# Nanobody mutations at the interface with an IDEAL domain-containing protein

The target was an IDEAL domain-containing protein from Bacillaceae.

Target sequence: MTVNHGGSLGMNYFLSYINLILVSRNCSLKQARDLTMELFFKNNIDQYGKETYERFMEAYRELEQKEV

Starting nanobody: DVQLVESGGGLVQAGGSLRLSCAASGFTFSDYDMYWGRQAPGKGREWVSGIIWNGDVTAYASSVKGRFTISRDNAKNTLYLQMNNLKPEDTALYYCVKKKDKGTSLRLKNDGLYYWGQGTQVTVSS

This is the structural model for those sequences.
């Protein structure tokens, strides 16, 4: 996966990112979260700053609520 | 009306290449994530690749990773799939796929959340 944004990424970016993994890998939402941590964040919450990680977690929680 | 028109399929020998195109109309193409799907004879639909709305992020099924490349040209409202090193197992009807909504969760099994084109046939001979 390739990231071309240079600044802080919004919640909608991560909604698209997680959905892309869900569709392409036919995996669970939790698996998509873990893959995003590995592939995008390099298993480092601070990879792109805490604000970016917070936007990712907001997107994940939004998707989690809709699945329930 | 959303229209997705695939082209570029054909008969090719194993190891060969094809480039598929999808002309999109009836919506603001640059606002939507897009996907390629396929269906081999006698089998269910399979997701192949996806690309987010601005083109920054792509993903691939494990069976095609390293051989297929998805891209988009938002100025031309066109989605592409470059397929290299084709194998007989790649023989299928290939579909351009658009998510109906911009940002809600999706399950691969819920076809009602997507528009699928008519498909273009790819046949890979030994």
């Amino acid at each position: 996966m390739t990231v071309n944004h240079g600044g802080s990424l919004g919640m909608n970016y991560f909604l698209s990112y997680i959905n892309l993994i869900l569709v392409s890998r036919n995996c669970s939402l939790k698996q998509a979260r873990d893959l995003t941590m590995e592939l995008f964040f390099k298993n480092n919450i601070d990879q792109y700053g805490k604000e970016t990680y917070e936007r990712f977690m907001e997107a994940y929680r939004e998707l989690e609520q809709k699945e329930v | 009306d959303v229209q997705l028109v695939e082209s570029g399929g054909g008969l090719v020998q194993a190891g060969g290449s094809l480039r598929l195109s999808c002309a999109a109309s009836g919506f603001t193409f640059s606002d939507y994530d897009m996907y390629w799907g396929r269906q081999a004879p006698g089998k269910g639909r399979e997701w192949v690749s996806g690309i987010i709305w601005n083109g920054d992020v792509t993903a691939y099924a494990s069976s095609v990773k390293g051989r297929f490349t998805i891209s988009r040209d938002n100025a031309k409202n066109t989605l592409y799939l470059q397929m290299n090193n084709l194998k007989p197992e790649d023989t299928a009807l290939y579909y351009c796929v658009k998510k109906k909504d911009k940002g809600t969760s999706l399950r691969l099994k819920n076809d009602g959340l997507y528009y699928w084109g008519q498909g273009t046939q790819v046949t890979v001979s030994s």

All structures and effects reported here were computed rather than measured.

## CDR2 and the middle of CDR3

The first design changed the binder from V to L at position 57 and K to P at position 102 (numbered sequentially). V57 had touched target M1, Y13, Y17 and L20, while K102 had no lasting partner. Relative to the starting nanobody, predicted affinity rose greatly, and this design became the reference. L57 kept target Y17 and L20, P102 grazed the target, and binder W53 gained target N12 and Y13. Better CDR2 seating or a proline-stiffened CDR3 may have helped.

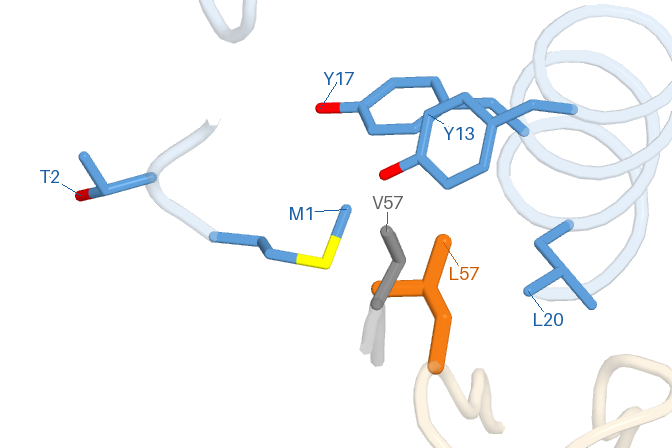
V to L at position 57, with the old side chain gray, the new one orange and target M1, T2, Y13, Y17 and L20 blue. The close-ups each come from a single predicted structure, whose polar contacts are dashed; the text follows the consensus of the predictions, so the two can differ.

The next mutations were G to Y at position 103 and L to A at position 106. G103 had skimmed the target, and L106 had held target N19 through packing and a backbone hydrogen bond. The pair was a predicted gain for binding and entered the reference. Y103 lay against target M11, L15, E62 and K66, while A106 preserved both N19 interactions. The ring plausibly covered surface that glycine had left open.

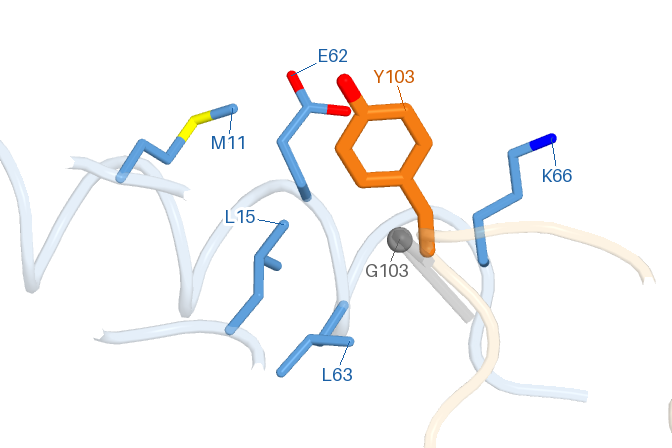
G to Y at position 103, beside target M11, L15, E62, L63 and K66.

## CDR3 position 101 and the surface facing target N19 to V23

T to D at position 58 was combined with D to G at position 101. T58 had shared a backbone hydrogen bond with target T2, and D101 a salt bridge with target K66. Grafting these onto the reference greatly loosened its modelled grip. D58 kept the backbone bond but G101 made no stable contact, implicating the lost salt bridge.

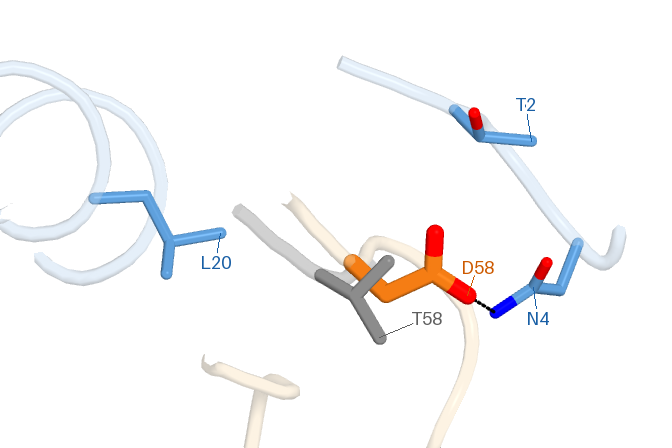
T to D at position 58, near target T2, N4 and L20.

D to S at position 101 and A to L at position 106 replaced the partners of target K66 and N19, respectively. The resulting binder was predicted to grip much less firmly than the reference. S101 found no steady partner, whereas L106 retained the N19 interactions. Since earlier references had carried L106, losing the acid was the likelier cause.

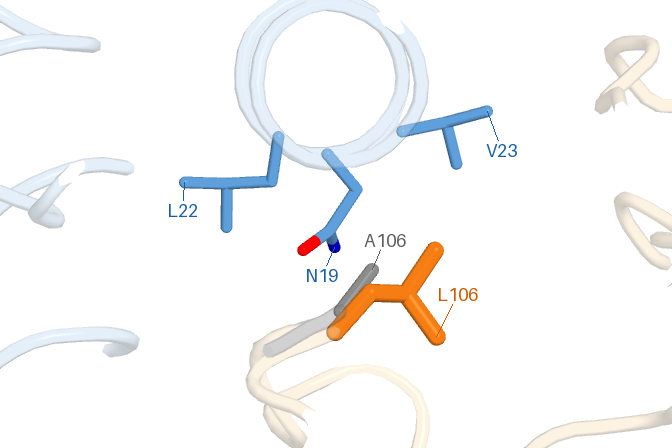
A to L at position 106, near target N19, L22 and V23.

The same partners of target K66 and N19 were then changed from D to T at position 101 and A to R at position 106. The computed effect on binding was strongly unfavorable. The binder could not be placed reliably, so no contacts were available to explain the result.

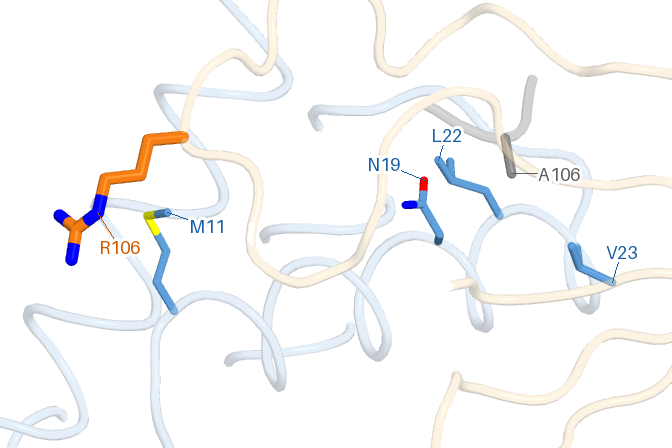
A to R at position 106, overlaid on the reference pose with target M11, N19, L22 and V23.

Another design carried Y to Q at position 35 and G to P at position 50. Y35 had rested on target V23, and G50 had brushed target L20 and V23. Predicted affinity fell below that of the reference. P50 met target L20 and binder S105 reached target L63, but Q35 scarcely touched V23. A polar amide probably suited this hydrophobic patch less than a ring did, although proline may also have strained the backbone.

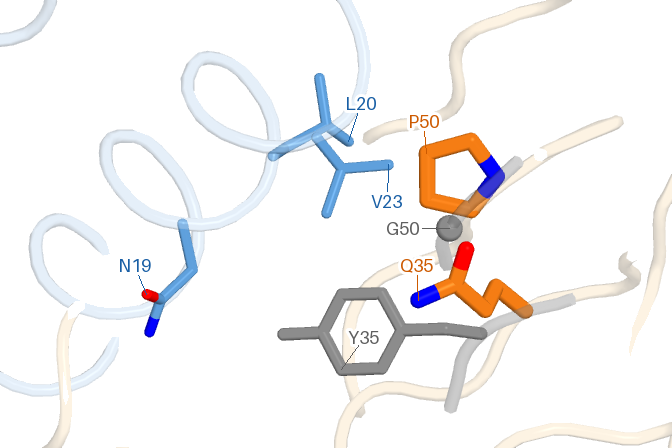
Y to Q at position 35 and G to P at position 50, with target N19, L20 and V23.

D to I at position 101 accompanied R to E at position 107. D101 had paired with target K66, while R107 had contacted target L22 and formed a salt bridge with target E67. The combination was a large predicted loss for binding. The modelled complex was uncertain, but removing both charge pairs and possibly setting an acid beside E67 offered a plausible explanation.

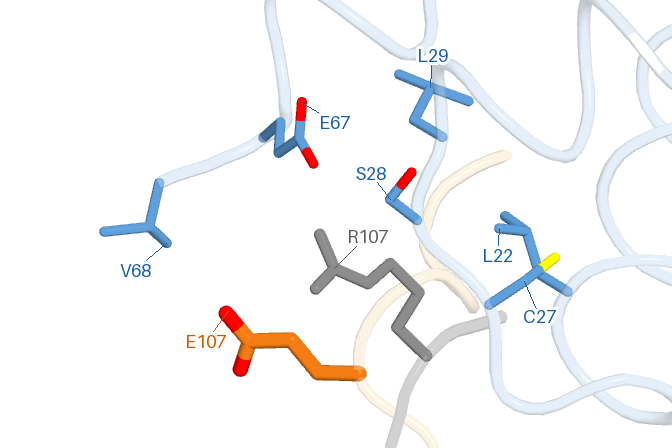
R to E at position 107, with target L22, C27, S28, L29, E67 and V68.

## CDR3 position 106, CDR1 and CDR2

D to Q at position 56 was paired with A to M at position 106. D56 had made a backbone hydrogen bond with target N4, and A106 had engaged only target N19. Adding these mutations improved the modelled grip, and both were carried into the reference. Q56 had no persistent contact, M106 kept the N19 interactions and reached target V23, and binder D101 added packing against target K66. Methionine's long, flexible side chain may have suited the hydrophobic surface, though its effect was not isolated.

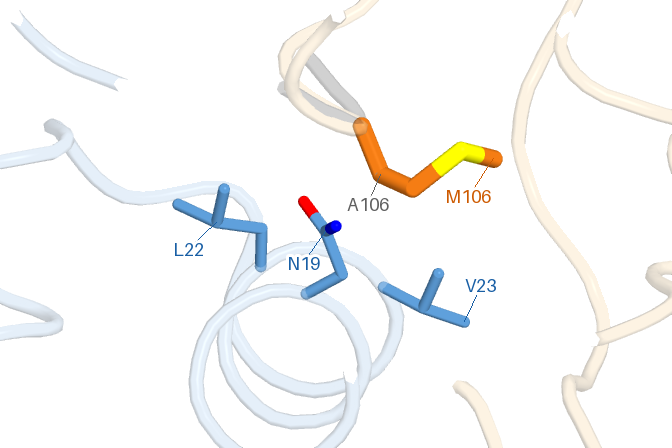
A to M at position 106, beside target N19, L22 and V23.

D to S at position 33 came with M to A at position 106. D33 had hydrogen-bonded to target S16, and M106 had covered target N19 and V23. This binder was expected to hold far less firmly than the reference. Both new residues made only glancing contacts, and both hydrogen bonds disappeared. A106 had served in an earlier reference, so the size of the loss suggested that D33 mattered too.

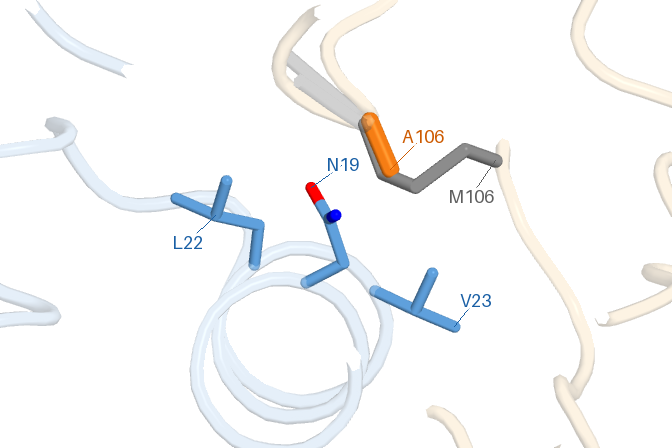
M to A at position 106, beside target N19, L22 and V23.

The following design made D to Q at position 33 and R to L at position 107. D33 had bonded to target S16, while R107 had lain along target L22, S28 and L29 and paired with E67. The prediction for binding was highly unfavorable. No dependable arrangement emerged, leaving the loss of those polar interactions as a tentative explanation.

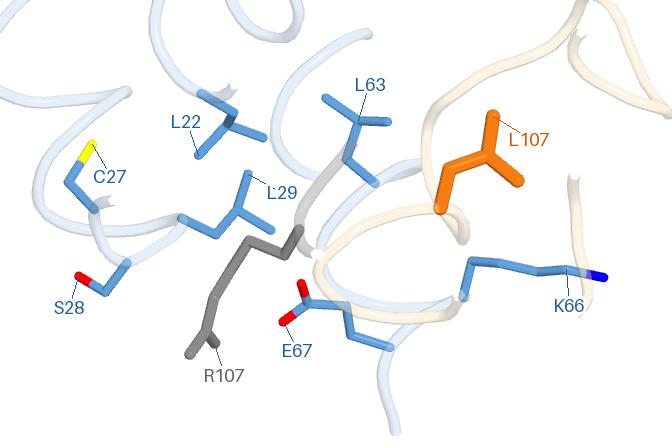
R to L at position 107, overlaid on the reference pose with target L22, C27, S28, L29, L63, K66 and E67.

L to I at position 57 was tested with M to A at position 106. L57 had contacted target Y17 and L20, and M106 target N19 and V23. Computed affinity was lower than the reference's. I57 exchanged target Y17 for Y13, A106 lost its hold on N19, and binder A59 left target L20. Reduced packing at position 106 could have accounted for this, so isoleucine's role remained unclear.

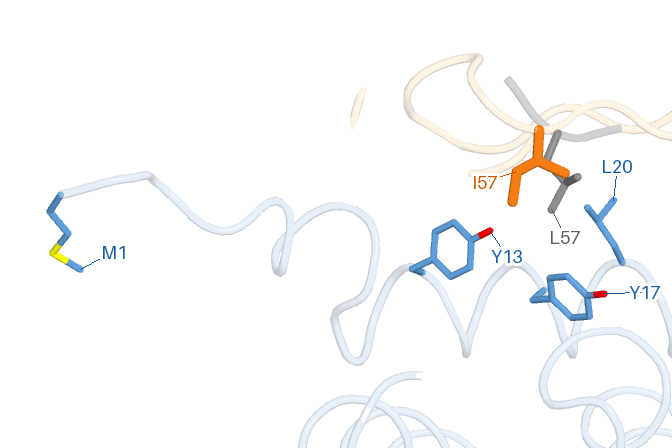
L to I at position 57, among target M1, Y13, Y17 and L20.

## CDR3 position 105 and target E67

S to W at position 105 and M to G at position 106 replaced a serine hydrogen-bonded to target E67 and the methionine over target N19 and V23. Together they were a large computed loss for binding. W105 spread across target L15, N19, L63 and V68, but G106 hardly made contact, binder D101 lost target K66, and binder Y103 lost target M11. A bulky ring beside a flexible glycine probably rearranged the loop.

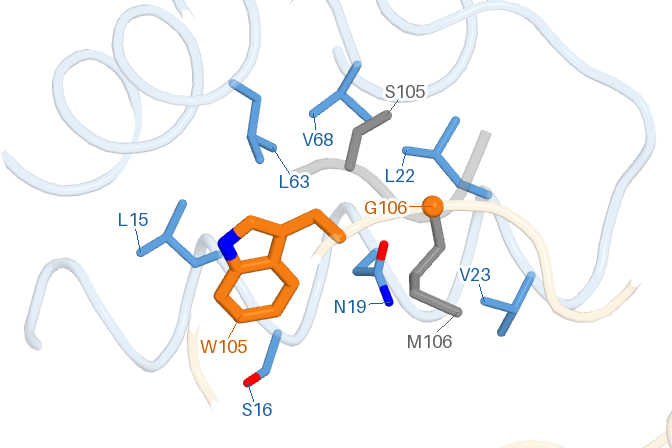
S to W at position 105 and M to G at position 106, with target L15, S16, N19, L22, V23, L63 and V68.

W to F at position 53 was joined by S to T at position 105. W53 had sat against target N12 and Y13, and S105 had bonded to target E67. Introducing both sharply weakened the predicted grip. F53 kept those partners and added target S16, whereas T105 traded the hydrogen bond for target L22 and L63, and binder R107 left target L22 and S28. The branched threonine may have disturbed CDR3, although the smaller ring could also have contributed.

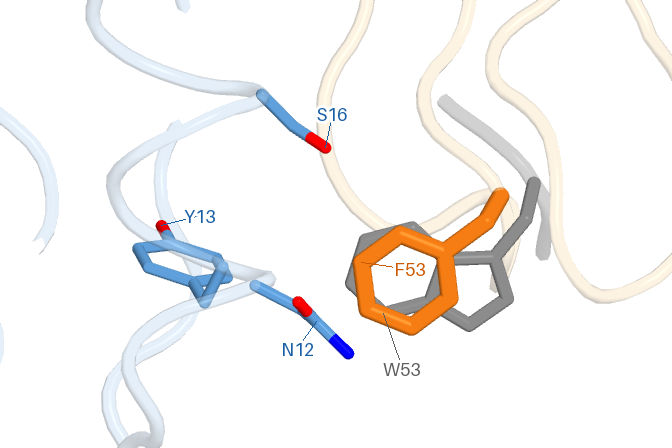
W to F at position 53, next to target N12, Y13 and S16.

S to Y at position 105 and R to K at position 107 altered both partners of target E67. The design was predicted to hold much less firmly than the reference. Y105 touched target L22, L29 and E67 and bonded to the L29 backbone, while K107 formed no salt bridge. Tyrosine appeared to take over arginine's site without replacing its charge pairing.

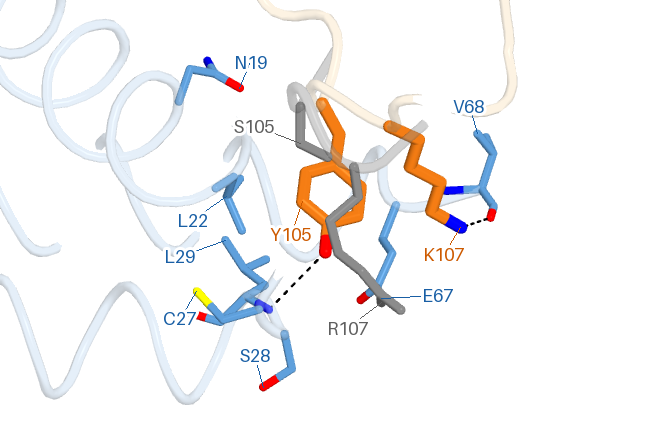
S to Y at position 105 and R to K at position 107, with target N19, L22, C27, S28, L29, E67 and V68.

## The hydrophobic patch and the charge pairs

Y to R at position 35 was combined with L to V at position 57. Y35 had touched target V23, and L57 target Y17 and L20. The modelled effect on binding was strongly unfavorable. R35 had no stable partner, V57 added target Y13, and the salt bridge from binder D101 to target K66 disappeared. A charge beside the hydrophobic patch may have unsettled CDR3, though the return to valine may have shared responsibility.

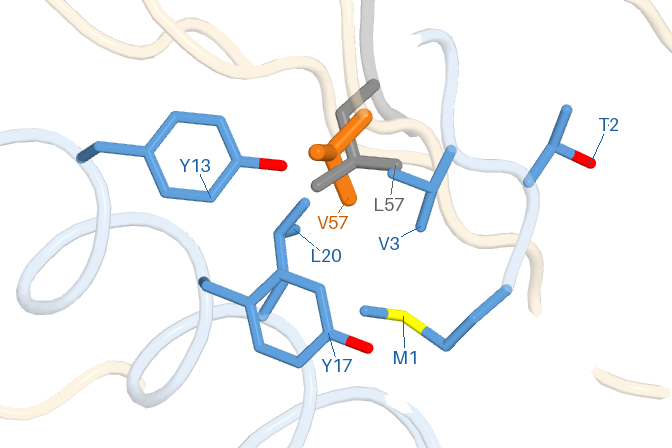
L to V at position 57, with target M1, T2, V3, Y13, Y17 and L20.

D to Y at position 101 and R to F at position 107 replaced the residues salt-bridged to target K66 and E67. Predicted affinity dropped far below the reference's. Y101 made no lasting contact, and F107 touched only target L22 and C27. Aromatic packing apparently could not substitute for complementary charges.

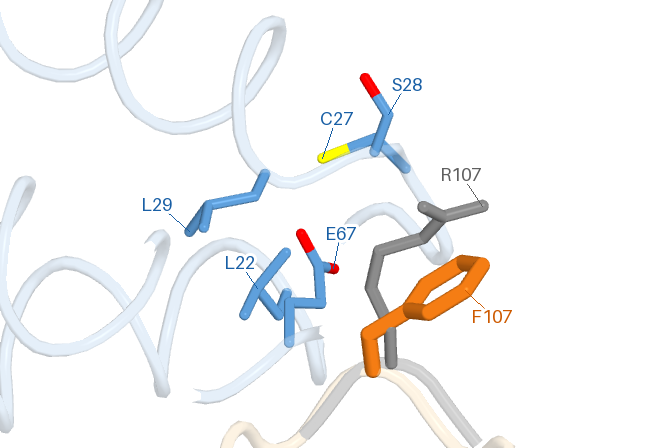
R to F at position 107, near target L22, C27, S28, L29 and E67.

## The interface as a whole

The best design was predicted to bind far better than the start, with a confidently modelled interface. It carried D to Q at position 56, V to L at 57, K to P at 102, G to Y at 103 and L to M at 106.

Best design: DVQLVESGGGLVQAGGSLRLSCAASGFTFSDYDMYWGRQAPGKGREWVSGIIWNGQLTAYASSVKGRFTISRDNAKNTLYLQMNNLKPEDTALYYCVKKKDPYTSMRLKNDGLYYWGQGTQVTVSS

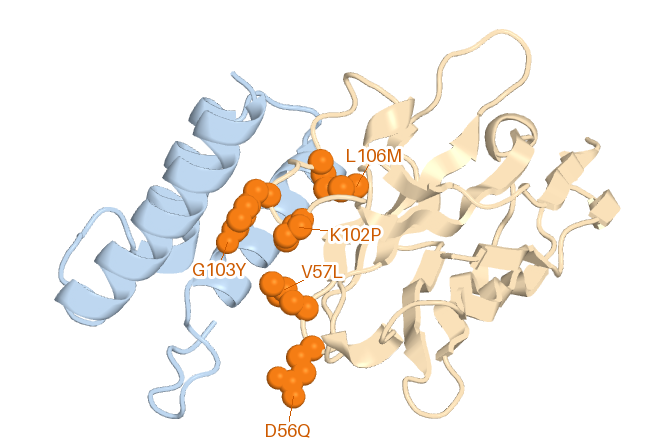
The whole complex, with the target pale blue, the binder pale orange and side chains differing from the start as orange spheres.

The predictions favored hydrophobic coverage of target Y13, Y17, L20 and V23 by binder Y35, W47, I52, W53, L57 and A59, with D33 hydrogen-bonded to target S16. In CDR3, they favored an acid at 101 facing target K66, an aromatic ring at 103 over target M11 and L15, and methionine at 106 across target N19 and V23. Target E67 was best matched by a small serine at 105 and arginine at 107. Because mutations came in pairs, these individual preferences remained inferences.

The predictions argued against removing the acids at binder positions 33 and 101, replacing R107, enlarging S105, shortening M106 to alanine or glycine, or exchanging Y35 for an amide or charged side chain. Added packing did not compensate in designs that lost a salt bridge to target K66 or E67.